Side-chain replacements in a nanobody against an integron gene cassette protein

The site on this bacterial integron gene cassette protein posed a mixed chemical problem. Its loops and short helical stretches put nonpolar side chains beside hydroxyl groups, charges and exposed backbone, so a binder had to cover greasy patches while giving nearby polar groups hydrogen-bonding partners.

Target sequence: MTTDPHIHVEQKVLEAGAAMRGVITSMLGRAVDAPSVVTTGCGIEVPYAMTSTRPESVTCLPCRQHAHREYLRFADQVERLSQNPVMPIDGDAVSKIRDLAKRFS

Starting nanobody: QVKLQESGGGLVQPGESLTLSCAVSVRISSFDFLGWYRQAPGKQREMVASILRDGTTFYLDSVKGRFTVSRDNTKNTVKLQMNSLKPEDTAIYYCNARKKSYLSEDHYWGQGTQVTVSS

This is the structural model for those sequences.
Amino acid sequence: MTTDPHIHVEQKVLEAGAAMRGVITSMLGRAVDAPSVVTTGCGIEVPYAMTSTRPESVTCLPCRQHAHREYLRFADQVERLSQNPVMPIDGDAVSKIRDLAKRFS
Amino acid sequence: QVKLQESGGGLVQPGESLTLSCAVSVRISSFDFLGWYRQAPGKQREMVASILRDGTTFYLDSVKGRFTVSRDNTKNTVKLQMNSLKPEDTAIYYCNARKKSYLSEDHYWGQGTQVTVSS
């Protein structure tokens, strides 16, 4: 079976984002080394360098679909939280997440 | 700012060769990924060839054995040698460099260079 190389997303799309990793790094008080190999949205393991968080770089269609679904689901969660008047959610957060999901479609 | 500039594209006959070059304005040893994408009108962008920091290379199966990606850390260039060109190789070819850490992904593209193989 011939398999073309692709650029993938990490399986845990939301945890791969800079904001979450910034929180983790700040809590630890030191630099965290990047992983060498990661599990992708299509379920395989690849070198970290063969993944991207940027829609324009991701060529693996199952990974694009995975990221699309994960960001849409996340946007729905944030939208539900924003309906609680005690939760300070940025007014355009939901639309920004949905725009990112669209760029993976 | 990091700049990537492709050169070497053009119009050729089937079976001919071209060498694409990508001049990078900073030391290329700082990147985890150096490579070439291509996109033809109406088609999905493809990752044609890449070279990782450790020297590992990847090639699209349809170009394997015909194309060779290489880098010159001294001249800060990435090259794609394209032999035995076919009409199906017609596309805009883009140089791409990425630097990934745990916290960030820095991502750079050239403007593209057209390769046309007459049918």
């Amino acid at each position: 079976m011939t398999t073309d190389p692709h650029i993938h997303v990490e399986q845990k799309v939301l945890e791969a984002g800079a904001a979450m990793r910034g929180v983790i790094t700040s809590m630890l008080g030191r630099a965290v080394d990047a992983p060498s190999v990661v599990t992708t949205g299509c379920g395989i393991e690849v070198p970290y360098a063969m993944t991207s968080t940027r829609p324009e770089s991701v060529t693996c269609l199952p990974c694009r679909q995975h990221a699309h679904r994960e960001y849409l689901r996340f946007a729905d969660q944030v939208e539900r939280l924003s309906q609680n008047p005690v939760m300070p959610i940025d007014g355009d957060a939901v639309s920004k997440i949905r725009d990112l999901a669209k760029r993976f479609s | 700012q990091v700049k990537l500039q492709e050169s070497g594209g053009g119009l050729v006959q089937p079976g001919e060769s071209l060498t694409l070059s990508c001049a990078v304005s900073v030391r290329i040893s700082s990147f985890d990924f150096l490579g070439w994408y291509r996109q033809a009108p109406g088609k999905q962008r493809e990752m044609v060839a890449s070279i990782l920091r450790d020297g590992t290379t990847f090639y699209l199966d349809s170009v394997k054995g015909r194309f060779t990606v290489s880098r010159d850390n001294t001249k800060n260039t990435v090259k794609l040698q394209m032999n035995s060109l076919k009409p199906e190789d017609t596309a805009i070819y883009y140089c791409n460099a990425r630097k990934k850490s745990y916290l960030s992904e820095d991502h750079y593209w050239g403007q593209g260079t057209q390769v046309t193989v007459s049918s």

Nothing was measured in a laboratory: all structures and outcomes were computed predictions. Numbering runs sequentially along each chain, not by an antibody scheme. Target residues are labelled as such, and all others are the nanobody's. Each round was compared with the parent sequence, the best design up to then.

1. K100->Y and L103->Y changed CDR3, where K100 lay against target Y48 and T51, hydrogen-bonding to the latter's backbone, and L103 touched target R21 and T25. In their presence, predicted binding appeared essentially unaffected, and the parent sequence stayed. Y100 kept the backbone bond and met target Y48 and A49, while Y103 moved to target G22. Both positions seemed to accept a ring.

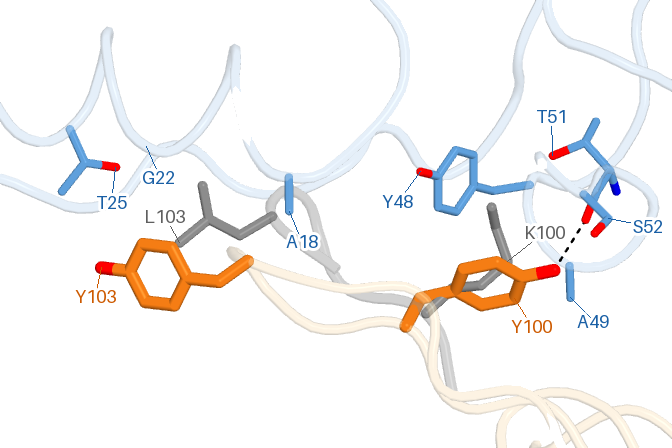
K100->Y and L103->Y near target G22, Y48, A49 and T51, with old side chains gray, new ones orange and target residues blue. In every panel, a dashed line is a polar contact in that particular model; a bond that most other predictions lack is treated as absent in the text.

2. R98->K and E105->V altered CDR3. R98 touched target I7 and bonded to the target A49 backbone; E105 hydrogen-bonded to target S52, T53 and R54. The variant was predicted to be far less able to bind, and no reliable complex emerged. Valine cannot replace a carboxylate's hydrogen bonds and lysine offers fewer donors than arginine, so either could have been responsible.

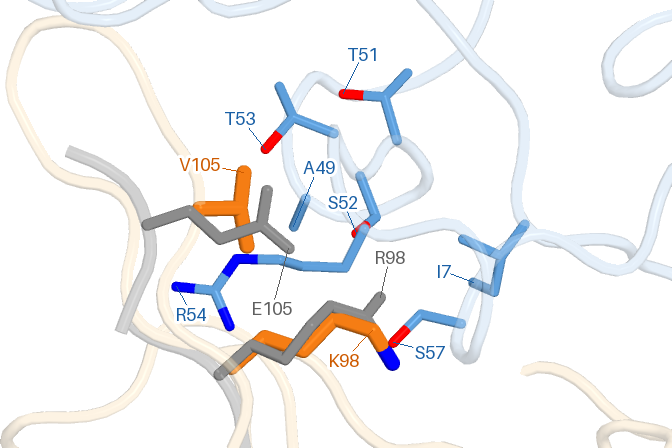
R98->K and E105->V overlaid on the parent pose, near target I7, A49 and S52 to R54.

3. S50->D changed a CDR2 residue that grazed target M50, while E105->S shortened the glutamate bonded to target S52 through R54. In simulations, the variant was predicted to bind far less favorably than the parent sequence, without a dependable pose. Serine may have been too short, or the new charge unwelcome beside methionine.

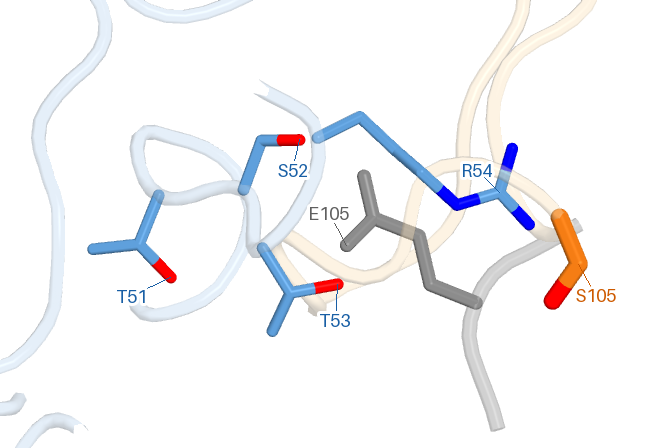
E105->S overlaid on the parent pose, near target T51 to R54.

4. F33->I, F58->H and Y102->R replaced rings in all three CDRs. F33 covered target I7 and M50, F58 covered target P5 and M50, and Y102 lay against target R21 and V32. The predicted grip was far looser, and the placement uncertain. Lost nonpolar surface was a plausible cause, as was repulsion between R102 and target R21.

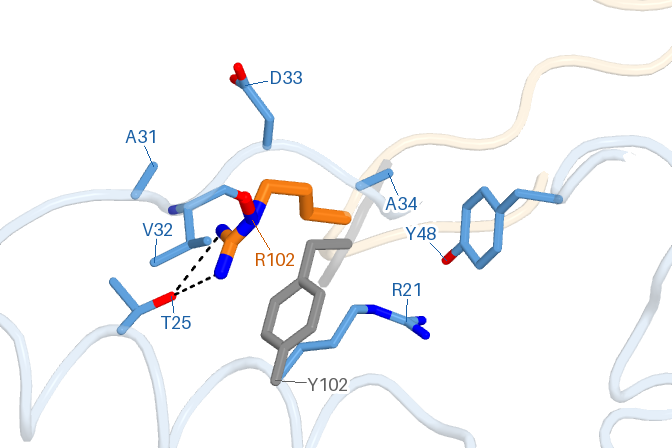
Y102->R near target R21, V32 and A34.

5. F58->N and Y102->G removed the rings resting on target P5 and M50 and on target R21 and V32, respectively. With these replacements, the modelled nanobody appeared to bind far less tightly and had no trustworthy pose. Neither a small amide nor glycine was likely to cover those surfaces.

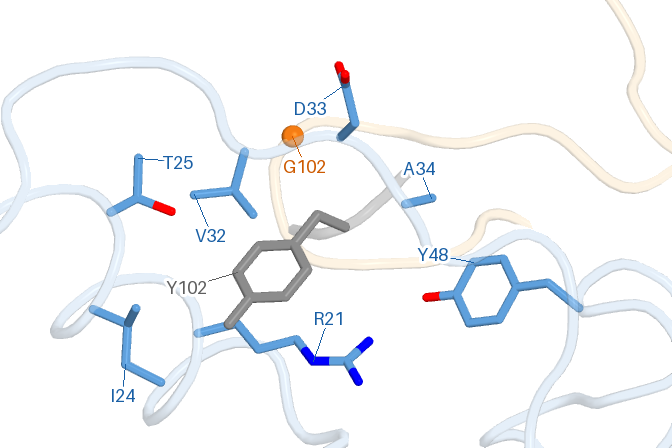
Y102->G overlaid on the parent pose, near target R21, I24 and V32.

6. Y59->I changed a CDR2 residue that only brushed target P5, and Y102->I changed the ring against target R21 and V32. The pair sharply weakened predicted affinity, leaving the complex unresolved. Nonpolar character alone may not have sufficed at 102, although Y59 could also have mattered.

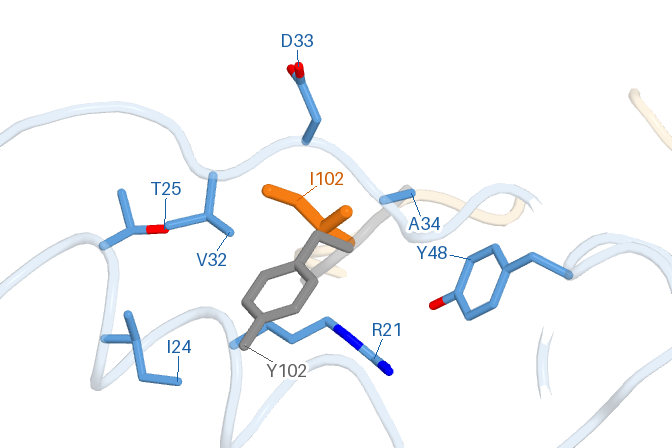
Y102->I near target R21, I24 and V32.

7. F33->A, R98->G and S101->R came together. F33 and R98 both touched target I7, and S101 made a backbone hydrogen bond to target Y48. In their presence, computed binding appeared greatly diminished, with no credible arrangement of the chains. The truncations probably hollowed out the interface around target I7 and M50.

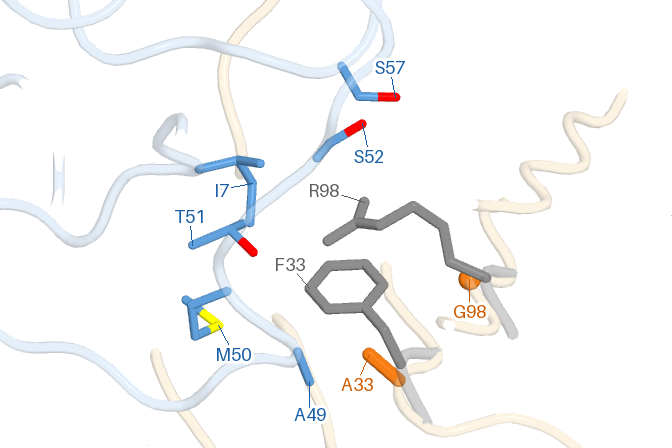
F33->A and R98->G overlaid on the parent pose, near target I7, A49 and M50.

8. L52->M replaced a CDR2 contact with target A49, and Y102->Q replaced the ring on target R21 and V32. The variant was expected to be far less able to bind and could not be placed reliably. Every nonaromatic residue tried at 102 had now accompanied a large loss, suggesting a need for a ring, though none was tested alone.

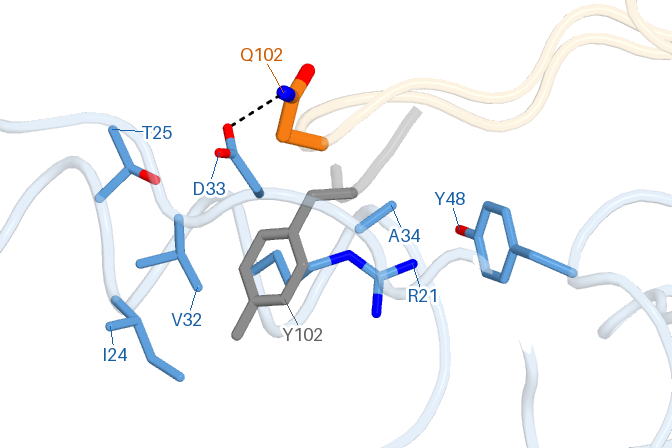
Y102->Q near target R21, I24 and V32.

9. Y102->W enlarged the ring on target R21 and V32, while L103->A trimmed its neighbor on target R21 and T25. In simulations, the variant was predicted to bind more favorably, and it became the parent sequence. W102 kept the backbone bond to target R21 and extended its packing to target I24 and A34; A103 still touched target R21. The broader indole probably filled this nonpolar patch better, though alanine may have contributed.

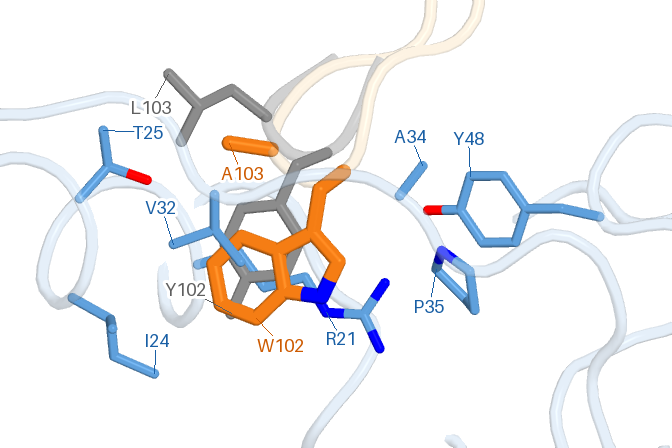
Y102->W and L103->A near target R21, I24, V32 and A34.

10. F58->L replaced the ring on target P5 and M50, and R98->G removed the side chain reaching target I7 and A49. The predicted grip was far looser. L58 retained only target M50, G98 made no lasting contact, and both F33 and framework M47 lost target I7. The spreading losses suggested that these residues supported one another as a cluster.

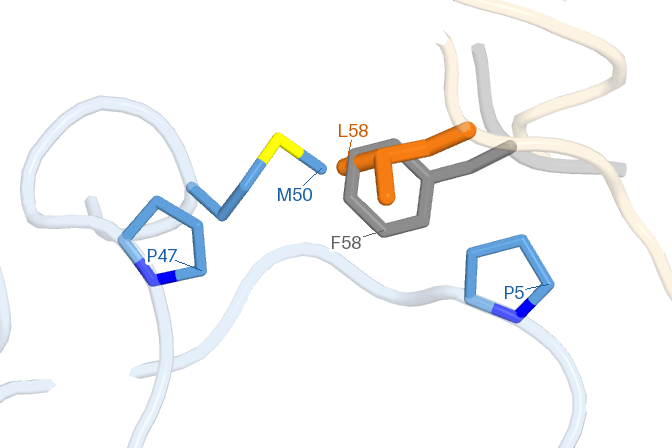
F58->L near target P5, P47 and M50.

11. D32->S changed a CDR1 residue skimming target A49, and L52->S changed a leucine that now touched target P47, A49 and M50. With both, the modelled nanobody appeared to bind far less tightly. S32 still skimmed target A49, but S52 lost contact and the pose shifted. Serine probably lacked the nonpolar bulk to seat CDR2.

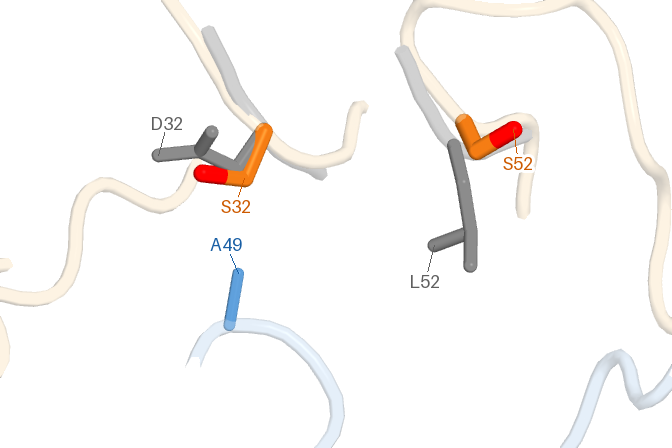
D32->S and L52->S near target A49, with the parent overlaid on the new pose.

12. D32->Y and S50->T enlarged residues that scarcely met target A49 and M50, respectively. They greatly weakened predicted affinity, and no convincing pose remained. Such faint original contacts did not explain the loss.

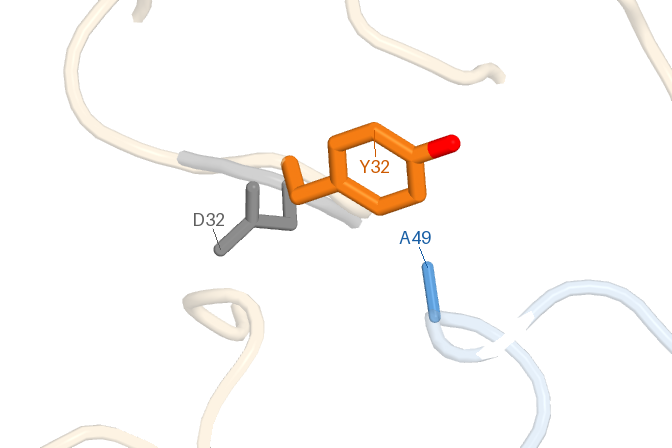
D32->Y overlaid on the parent pose, near target A49.

13. F33->L, S104->L and H107->F were combined. F33 covered target I7 and M50. In CDR3, S104 grazed target A18, while H107 touched target R54 and bonded to target S52 and S57. In their presence, predicted binding appeared enhanced, and all were carried forward. L33 kept target M50, L104 had no stable contact, and F107 lay against target R54 and E56. M47 gained target H6 and M50, and R98 bonded to the target T51 backbone. This repacking may have outweighed framework Y37's lost contacts with target S57 and T59.

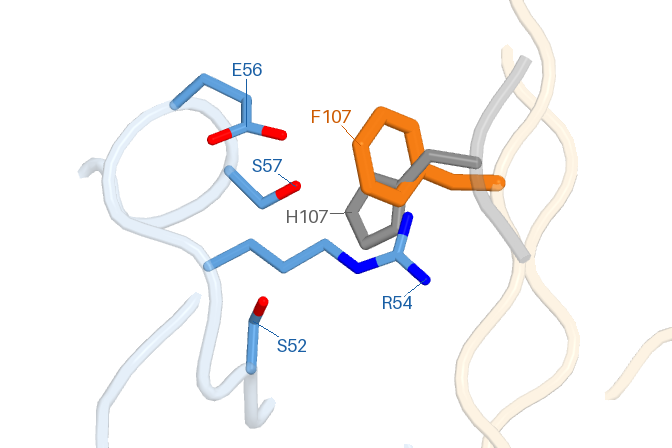
H107->F near target S52, R54, E56 and S57.

14. L52->F enlarged the leucine on target P47, and Y59->M replaced the tyrosine brushing target P5. The variant was predicted to be less able to bind. M59 made no lasting contact, and F52 reached target P5, I7 and M50, but L33 and M47 both lost target M50. The ring may have displaced its neighbors.

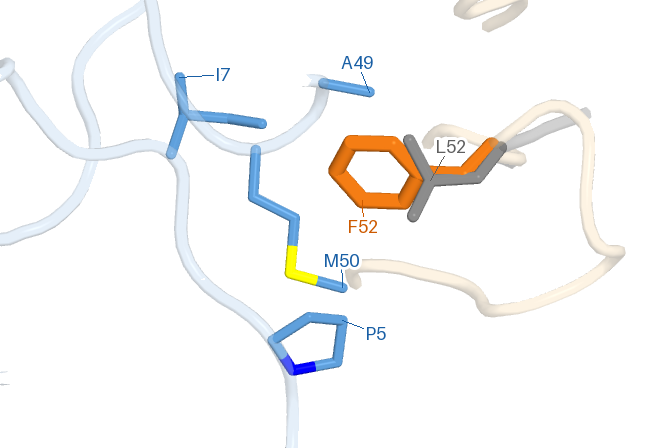
L52->F near target P5, I7 and M50, with the parent overlaid on the new pose.

15. F58->Y, R98->Y and F107->Y introduced tyrosines. F58 touched target P5 and M50; R98 met target I7, T51 and S57; F107 touched target R54 and E56. In simulations, the variant was predicted to bind about as favorably as the parent sequence, which was retained. Y58 preserved its packing, Y107 moved to target S57, and Y98 met target A49 while still bonding to the target T51 backbone. Reach and hydrogen bonding therefore seemed more important at 98 than charge.

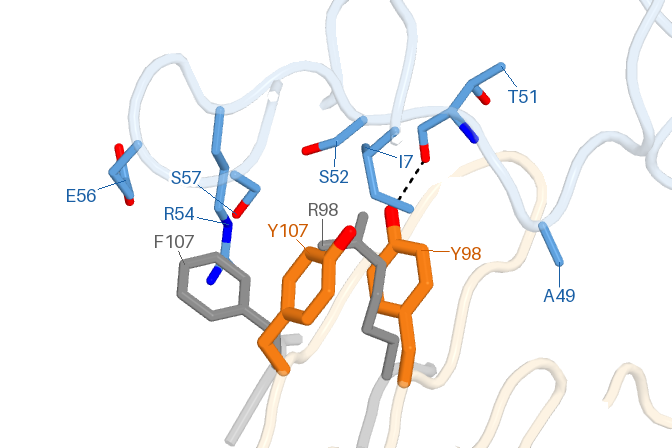
R98->Y and F107->Y near target A49, T51, R54 and S57.

16. L33->V shortened the residue on target M50, and F107->Y added a hydroxyl to the ring on target R54 and E56. The predicted grip was far looser. V33 touched target A49 instead, Y107 bonded to target S52, and framework L60 and D61 lost target D4. Since Y107 had been tolerated in round 15, valine was the likelier cause, though the accompanying replacements differed.

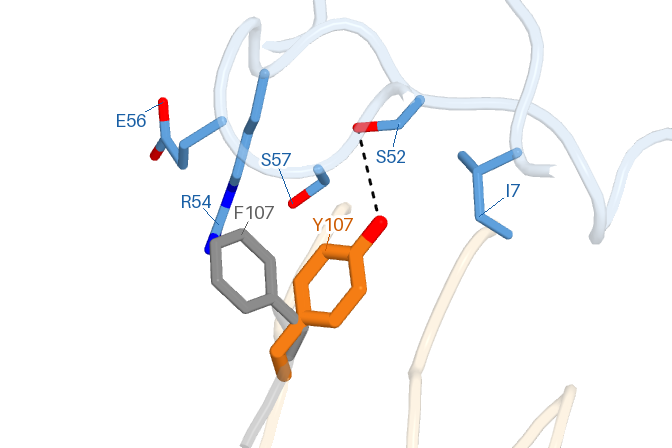
F107->Y near target S52, R54 and S57.

17. R98->P replaced the arginine meeting target I7, T51 and S57, and S101->D changed a residue now only grazing target A34 and Y48. With these, the modelled nanobody appeared to bind far less tightly, in no well-defined pose. Proline lacked arginine's donors and may have distorted CDR3, while aspartate's role remained unclear.

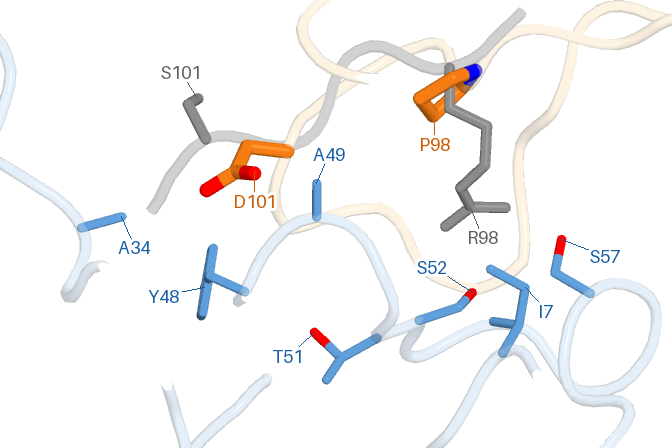
R98->P and S101->D overlaid on the parent pose, near target I7, Y48 and T51.

18. L33->F restored the original ring at target M50, and F107->K put a positive charge at the position touching target R54 and E56. The pair sharply weakened predicted affinity. F33 kept target M50 and K107 bonded to target S57, but L60 and D61 lost target D4, and R98 lost target I7. Lysine may have been repelled by target R54, though the returning ring could share the blame.

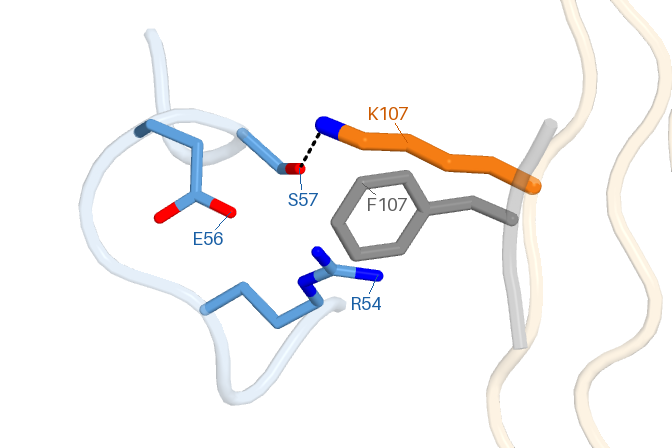
F107->K near target R54, E56 and S57.

19. L104->S reverted a residue without stable contacts, and F107->D put a negative charge in place of the ring on target R54 and E56. In their presence, predicted binding appeared enhanced, and both were kept. S104 remained unengaged, D107 bonded to target S57, and R98 and W102 gained bonds to target A49 and Y48, respectively. Since lysine had also bonded to target S57, aspartate's size or charge may have mattered, although no salt bridge to target R54 appeared.

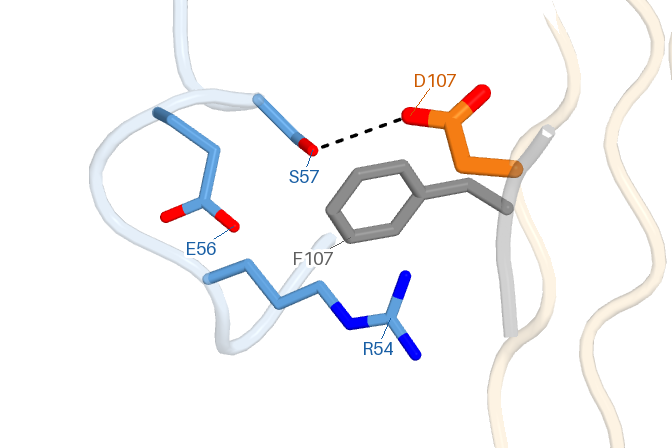
F107->D near target R54, E56 and S57.

Round 19 gave the best design, with a confidently modelled interface and far better predicted binding than the start. Its net replacements were F33->L, Y102->W, L103->A and H107->D.

Final nanobody: QVKLQESGGGLVQPGESLTLSCAVSVRISSFDLLGWYRQAPGKQREMVASILRDGTTFYLDSVKGRFTVSRDNTKNTVKLQMNSLKPEDTAIYYCNARKKSWASEDDYWGQGTQVTVSS

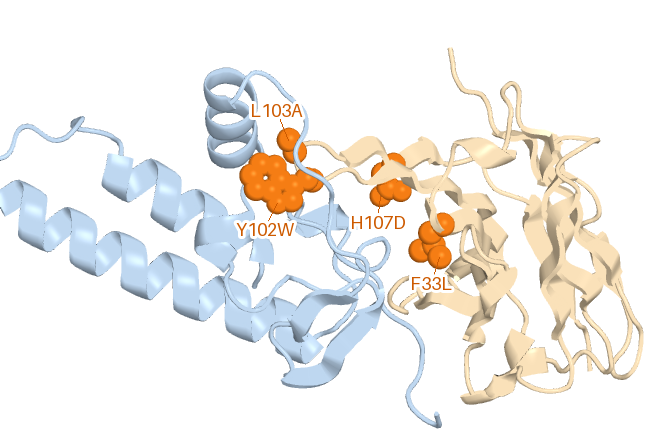
The final complex, with the target pale blue, the nanobody pale orange and side chains differing from the start as orange spheres.

Because replacements always came in groups, individual preferences remained inferences. The predictions favored a large aromatic at 102, best tryptophan beside a small 103, against target R21, I24, V32 and A34. They favored a closely fitted nonpolar cluster of L33, M47, L52 and an aromatic 58 around target P5, I7, P47 and M50, with L60 and D61 holding target D4. Along the polar stretch, they favored a long hydrogen-bond donor at 98 for the target backbone around T51, glutamate at 105 for target S52 through R54, and aspartate at 107 for target S57, although rings also served there.

They disfavored variants that removed the ring at 58 or 102, shortened 98 or 105, resized L52, shrank 33 below leucine, or placed lysine at 107. Even the lightly touching positions 32, 50 and 59 were changed only in variants predicted to bind less well.